# Substitutions in a nanobody against a bacterial DUF2283 domain-containing protein

The target was a bacterial DUF2283 domain-containing protein: MRLEYFPDTDTLYIQLTDVRGADAQEVAEDVVLDFDDKGNVIGIEIEHASRRMNLRDLHVSALPQAV

The starting nanobody, numbered sequentially along its chain, was: EVQLVESGGGLVQPGGSLRLSCAASGRTDSIYVMAWFRQAPGQEREFVAGISWRRGVTLYADSVRGRFTNSRDNSKNTLYLQMNSLRAEDTAVYYCAATSKRITLESISESTLAYWGQGTLVTVSS

All structures and effects on binding here are a prediction model's presumably sensible guesses, and none was measured.

1. The first step changed the nanobody's arginine 102 to valine, threonine 104 to leucine, glutamate 106 to glutamine and serine 107 to phenylalanine, all in CDR3. Arg102 and Glu106 had formed salt bridges with target Glu47 and Arg20, while Thr104 lay along target Gly21 to Ala24. The combination was predicted to be damaging, so the starting design remained the current lead. Val102 met target Ala24, Gln25 and Val32, but both bridges were gone, and the added nonpolar contact probably could not replace the charge at 102.

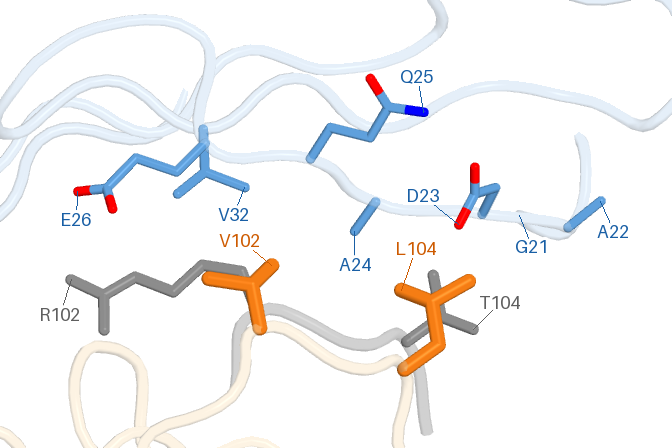
Threonine 104 to leucine and arginine 102 to valine near target Gly21 to Glu26 and Val32, with old side chains gray, new ones orange and target residues blue. The close-ups each come from a single predicted structure, whose polar contacts are dashed; only those that persist from model to model count as bonds in the text.

2. Next came arginine 55 to isoleucine, leucine 59 to isoleucine and serine 107 to threonine. Arg55, in CDR2, had rested against target Phe6 and Tyr13 while pairing with Asp34 and Glu45; the other two only grazed the target. By the model, this variant was far less likely to bind. It could not be placed reliably, plausibly because isoleucine lacks both the reach and the charge for that aromatic, acidic patch.

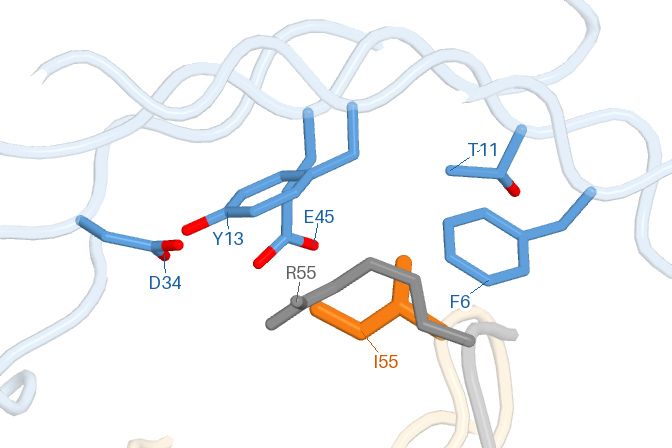
Arginine 55 to isoleucine beside target Phe6, Tyr13, Asp34 and Glu45.

3. This step combined aspartate 29 to serine, arginine 102 to lysine, threonine 104 to histidine and glutamate 106 to aspartate. Asp29 had no steady partner; on the target, Arg102 had touched Val32 and Glu47, Thr104 the stretch from Gly21 to Ala24, and Glu106 Arg20. The set was predicted to boost binding and became the current lead. Lys102 bridged both Glu26 and Glu47 of the target, His104 reached target Asp34, and Asp106 kept the existing salt bridge. The extra charge pair may have contributed, though no substitution was tested alone.

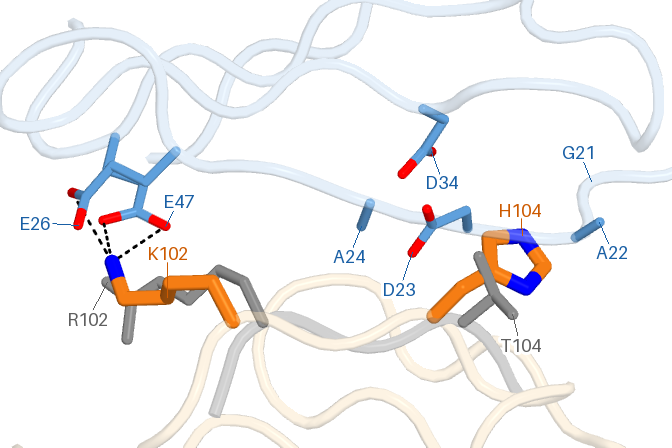
Threonine 104 to histidine and arginine 102 to lysine with target Gly21 to Ala24, Glu26, Asp34 and Glu47.

4. On that new background, the substitutions were arginine 55 to methionine, lysine 102 to tyrosine and aspartate 106 to lysine. The old residues had paired, respectively, with target Asp34 and Glu45, Glu26 and Glu47, and Arg20. Together the changes were expected to hurt badly. No dependable complex emerged, perhaps because two positive charges had been withdrawn from an acidic surface and another placed near target Arg20.

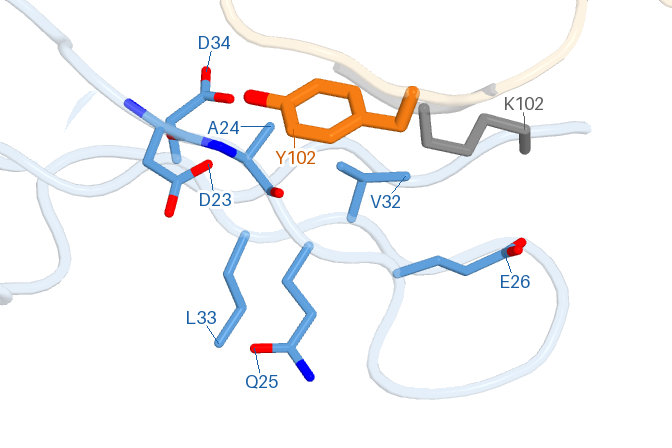
Lysine 102 to tyrosine, overlaid on the earlier pose, near target Glu26, Val32 and Asp34.

5. Tyrosine 32 to serine, in CDR1, accompanied arginine 54 to glutamine and serine 107 to leucine. Tyr32 had hydrogen-bonded to target Glu45, and Arg54, in CDR2, had bonded to target Thr9 and Thr11 and paired with Glu47. Predicted binding diminished sharply. Gln54 kept hydrogen bonds to both threonines but had no salt bridge, Ser32 made no steady contact, and the nanobody's Lys102 lost its bridge to target Glu26. A looser hold on the target's glutamates seemed the likely cause.

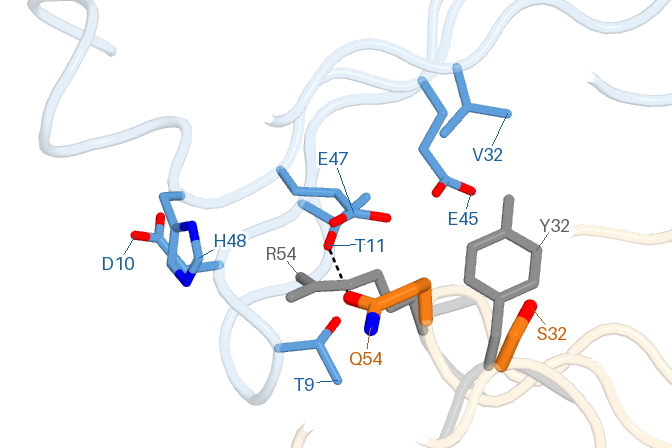
Arginine 54 to glutamine and tyrosine 32 to serine facing target Thr9, Thr11, Glu45 and Glu47.

6. Four substitutions followed: arginine 55 to phenylalanine, isoleucine 103 to valine, histidine 104 to threonine and aspartate 106 to tyrosine. Arg55 and His104 had both contacted target Asp34, Ile103 had brushed target Ala24, and Asp106 had paired with target Arg20. The model judged the set very harmful and found no convincing arrangement. Phenylalanine might suit the target's aromatic rings, but it could not supply the salt bridges of Arg55.

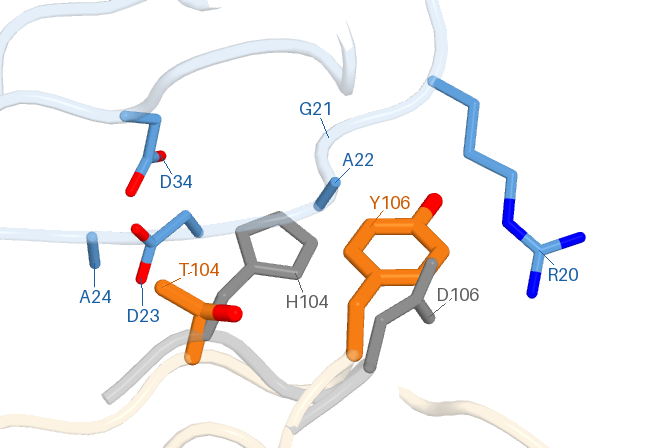
Histidine 104 to threonine and aspartate 106 to tyrosine, overlaid on the earlier pose, near target Arg20 to Ala24 and Asp34.

7. Another step made tyrosine 32 to phenylalanine, arginine 55 to lysine, lysine 102 to arginine and aspartate 106 to serine. Tyr32 and Arg55 had shared target Glu45, while Lys102 held target Glu26 and Glu47, and Asp106 target Arg20. These were predicted to be strongly damaging. The binding geometry was left uncertain, but losing the tyrosine hydroxyl and the flat guanidinium at 55 may have mattered even with the ring and charge retained.

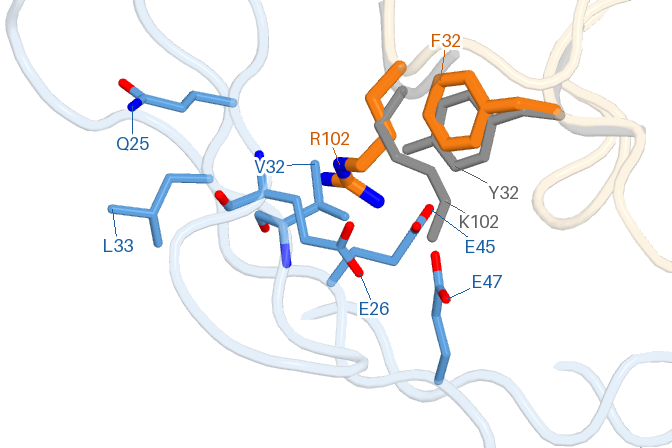
Lysine 102 to arginine and tyrosine 32 to phenylalanine, overlaid on the earlier pose, near target Glu26, Val32, Glu45 and Glu47.

8. Tyrosine 32 to glutamate was tried with lysine 102 to arginine, isoleucine 103 to phenylalanine and histidine 104 to tyrosine. Tyr32 had leaned on target Glu45, and the CDR3 residues had touched target positions including Ala24, Glu26 and Asp34. Binding became much less likely, by the model. Without a trustworthy complex, repulsion between the new Glu32 and target Glu45 was only a reasonable suspicion.

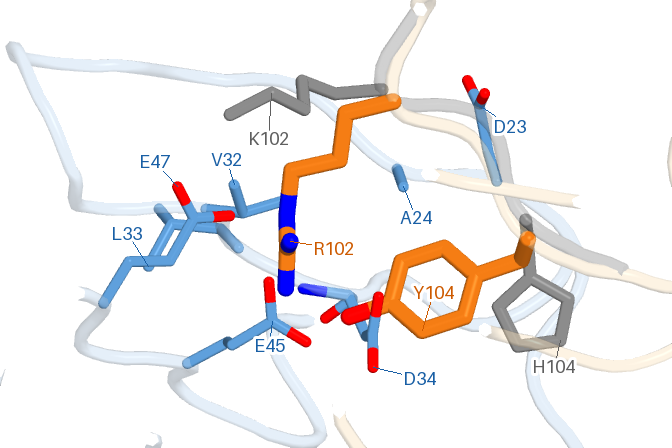
Histidine 104 to tyrosine and lysine 102 to arginine, overlaid on the earlier pose, near target Asp23, Val32, Asp34 and Glu47.

9. The next variant carried tryptophan 53 to threonine, arginine 54 to histidine and histidine 104 to tyrosine. On the target, Trp53 had skimmed Thr9, Arg54 had engaged Thr9, Thr11 and Glu47, and His104 had covered Gly21 to Asp23 and Asp34. It was expected to hurt binding. His54 still bonded to both threonines, and Tyr104 added a hydrogen bond to the backbone of target Gly21. However, position 54 lost its salt bridge, and the nanobody's framework residues Arg72 and Asn74 lost their bonds to target Asp8, which probably outweighed that gain.

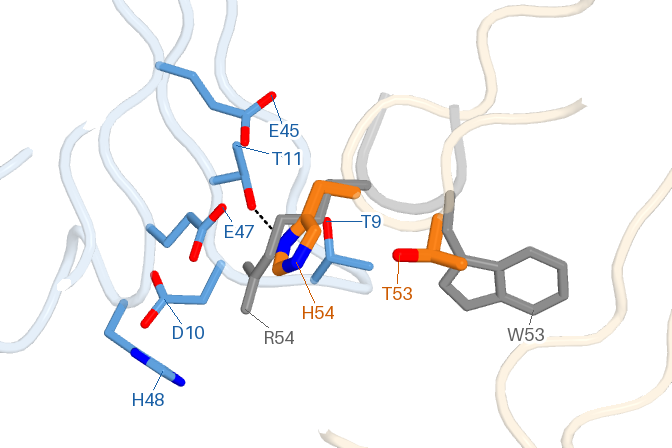
Arginine 54 to histidine and tryptophan 53 to threonine beside target Thr9, Thr11 and Glu47.

10. Serine 29 to aspartate and aspartate 106 to glutamate restored two starting residues, alongside histidine 104 to lysine. Ser29 had lacked a steady contact, Asp106 had paired with target Arg20, and His104 had reached target Asp34. The trio was predicted to diminish binding greatly. Lys104 formed a salt bridge with that aspartate and Glu106 kept its pairing, although the nanobody's Asn74 lost its hydrogen bond to target Asp8. These contacts did not explain so large a drop.

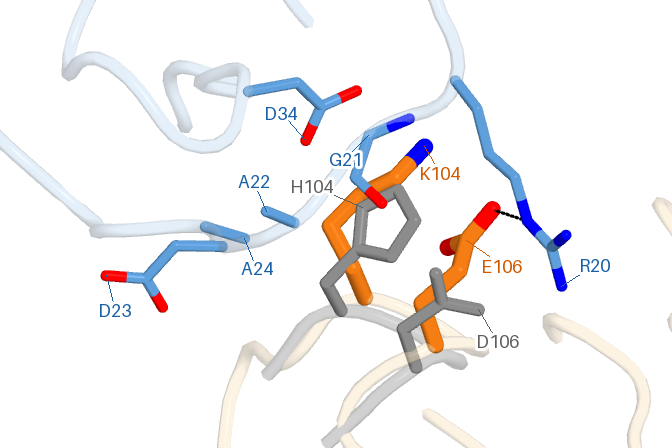
Histidine 104 to lysine and aspartate 106 to glutamate along target Arg20 to Ala24 and Asp34.

11. Arginine 54 to serine went in with lysine 102 to leucine and histidine 104 to tyrosine. Arg54 and Lys102 had converged on target Glu47, with His104 against target Gly21 to Asp23. The prediction was that this would be highly harmful. The nanobody had no well-defined position, conceivably because target Glu47 had lost both positive partners.

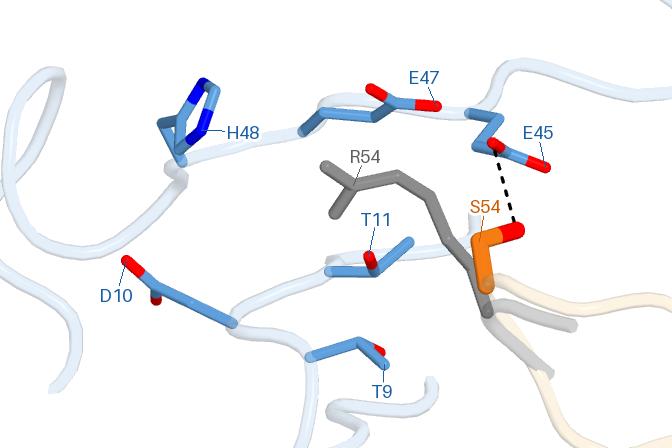
Arginine 54 to serine near target Thr9, Thr11, Glu45 and Glu47.

12. This step brought together arginine 55 to phenylalanine, lysine 102 to tyrosine and aspartate 106 to glutamine. All three old residues had made salt bridges, the first two with the target's acidic side chains and the third with its Arg20. The model rated the variant far less likely to bind. It offered no credible complex, and neutralizing positions 55 and 102 was again a plausible cause.

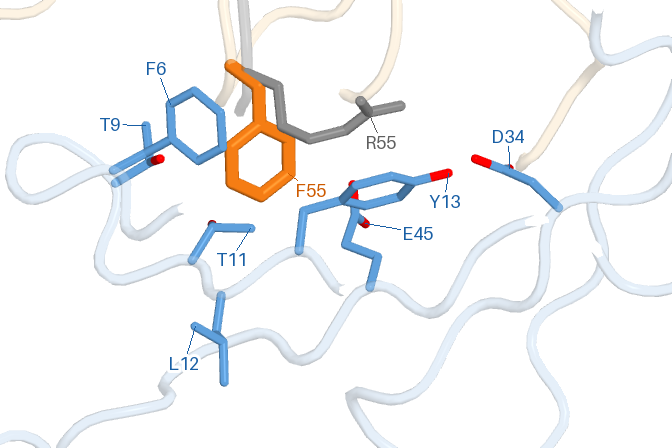
Arginine 55 to phenylalanine, overlaid on the earlier pose, near target Phe6, Tyr13, Asp34 and Glu45.

13. Leucine 59 to threonine was combined with isoleucine 103 to tyrosine and aspartate 106 to asparagine. Leu59 and Ile103 had made only glancing contact with target Arg20 and Ala24, respectively, and Asp106 had paired with that arginine. The substitutions were predicted to be advantageous, and all were carried into the current lead. Asn106 gave up the salt bridge but lay against target Arg20 and hydrogen-bonded to the Gly21 backbone. Thr59 had no steady contact and Tyr103 stayed marginal, so the new bond was an attractive explanation, though its effect was not isolated.

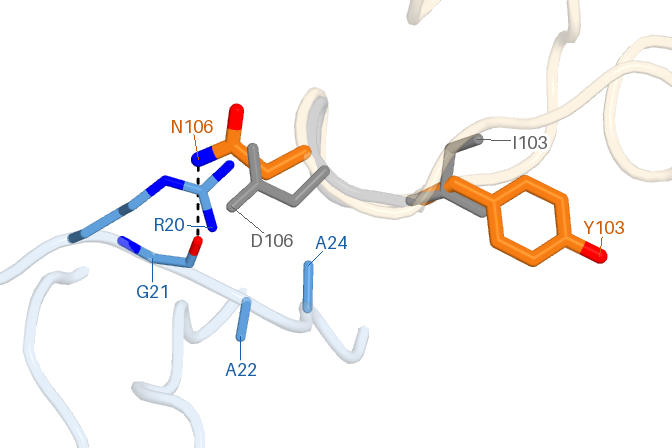
Aspartate 106 to asparagine and isoleucine 103 to tyrosine with target Arg20, Gly21, Ala22 and Ala24.

14. From there came arginine 54 to serine, lysine 102 to arginine and asparagine 106 to arginine. Arg54 and Lys102 had shared target Glu47, and Asn106 had contacted target Arg20 and Gly21. This was expected to hurt severely. Ser54 hydrogen-bonded to target Glu45 but lost Glu47, Arg102 bridged target Glu47 but not Glu26, and Arg106 sat close to target Arg20. Lost charge pairs and repulsion between the arginines probably acted together.

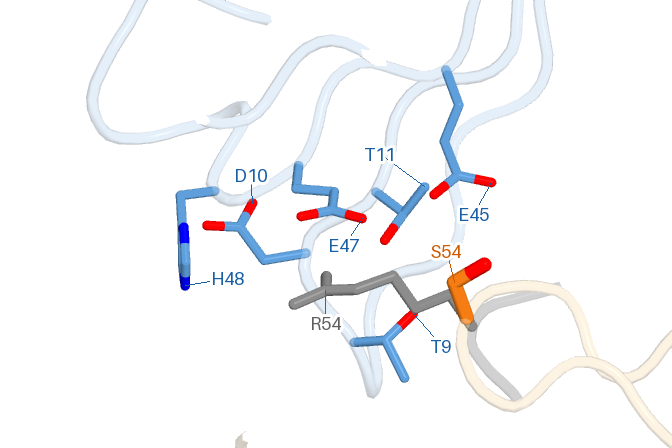
Arginine 54 to serine opposite target Thr9, Thr11, Glu45 and Glu47.

15. Arginine 54 to isoleucine and arginine 55 to lysine were joined by tyrosine 103 to phenylalanine and serine 107 to arginine. The two old arginines had bridged target Asp34, Glu45 and Glu47 between them, whereas Tyr103 and Ser107 were peripheral. The predicted effect was very damaging. No reliable placement resulted, and disruption of the polar network around CDR2 seemed the likeliest reason.

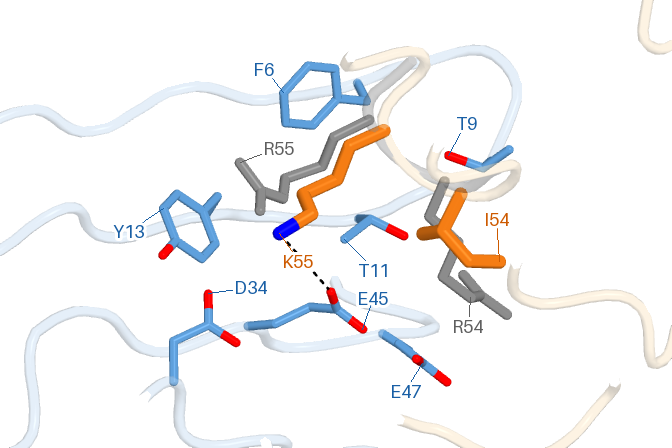
Arginine 54 to isoleucine and arginine 55 to lysine among target Phe6, Thr11, Tyr13, Asp34, Glu45 and Glu47.

16. The substitutions here were tyrosine 32 to arginine, arginine 54 to lysine and lysine 102 to asparagine. On the target, Tyr32 had bonded to Glu45, Arg54 to Thr9, Thr11 and Glu47, and Lys102 to Glu26 and Glu47. Binding was predicted to diminish steeply. Arg32 gained salt bridges to target Glu45 and Glu47, but Lys54 made none and lost the hydrogen bond to target Thr11, while Asn102 turned to target Asp34. Positive charge at a new position apparently could not replace the original arrangement.

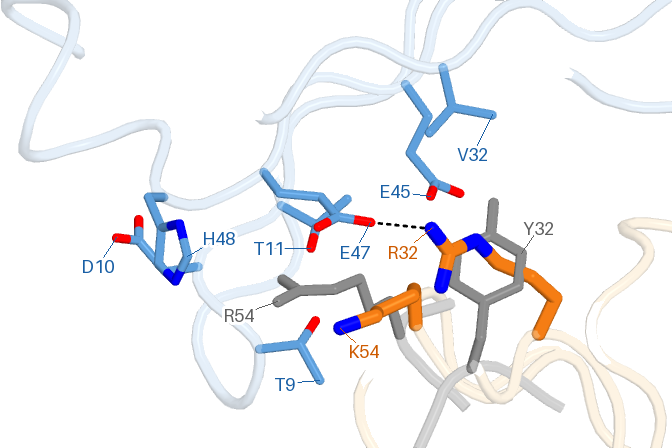
Arginine 54 to lysine and tyrosine 32 to arginine near target Thr9, Thr11, Glu45 and Glu47.

17. Tyrosine 32 to phenylalanine came with arginine 54 to tyrosine, asparagine 106 to aspartate and serine 107 to arginine. The first three old residues had made hydrogen bonds, to target Glu45, Thr9 and Thr11, and Gly21, respectively; Ser107 had brushed target Ala22. The model predicted the combination to be seriously harmful. It gave no clear binding mode, so blaming the lost polar contacts at 32 and 54 remained an inference.

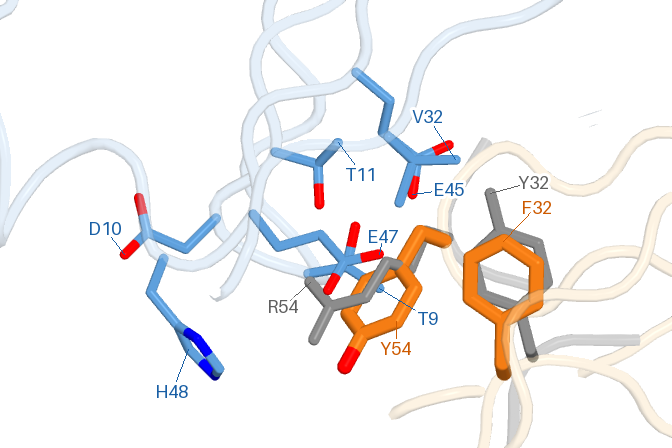
Arginine 54 to tyrosine and tyrosine 32 to phenylalanine beside target Thr9, Thr11, Glu45 and Glu47.

The best design came from step 13 and also retained Ser29, Lys102 and His104 from step 3. By the model it was far more likely to bind than the start, and its interface was confidently predicted. Its sequence was: EVQLVESGGGLVQPGGSLRLSCAASGRTSSIYVMAWFRQAPGQEREFVAGISWRRGVTTYADSVRGRFTNSRDNSKNTLYLQMNSLRAEDTAVYYCAATSKKYHLNSISESTLAYWGQGTLVTVSS

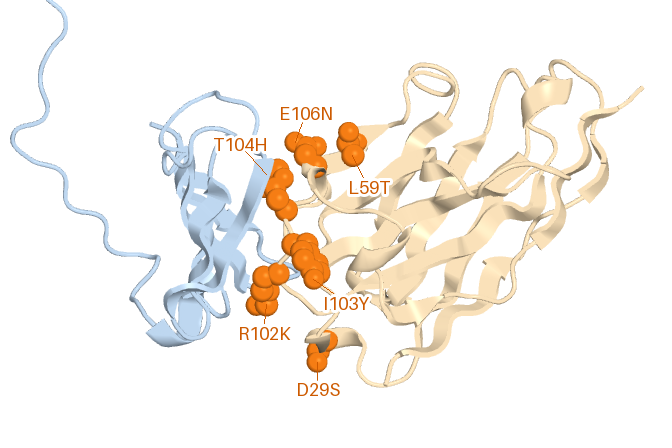
The final complex, with the target pale blue, the nanobody pale orange and side chains that differ from the start as orange spheres.

The predictions favored precisely placed positive charges against the target's acidic strands. The nanobody's Arg54 tied together target Thr9, Thr11 and Glu47, while its Arg55 combined contact with target Phe6 and Tyr13 with salt bridges to Asp34 and Glu45. Every variant replacing either arginine fared worse, even with lysine, although other substitutions always came along. At nanobody position 102, lysine was the only residue seen to bridge both Glu26 and Glu47 of the target.

Around that core, the predictions favored tyrosine at 32 to hydrogen-bond with target Glu45, and framework Arg72 and Asn74 to hold target Asp8. More tentatively, they favored histidine at 104 along target Gly21 to Ala24 and a small neutral amide at 106 beside target Arg20 and Gly21. They argued against neutralizing 54, 55 or 102, putting an acid at 32 or a positive charge at 106, and assuming that a new salt bridge would make up for polar contacts lost elsewhere.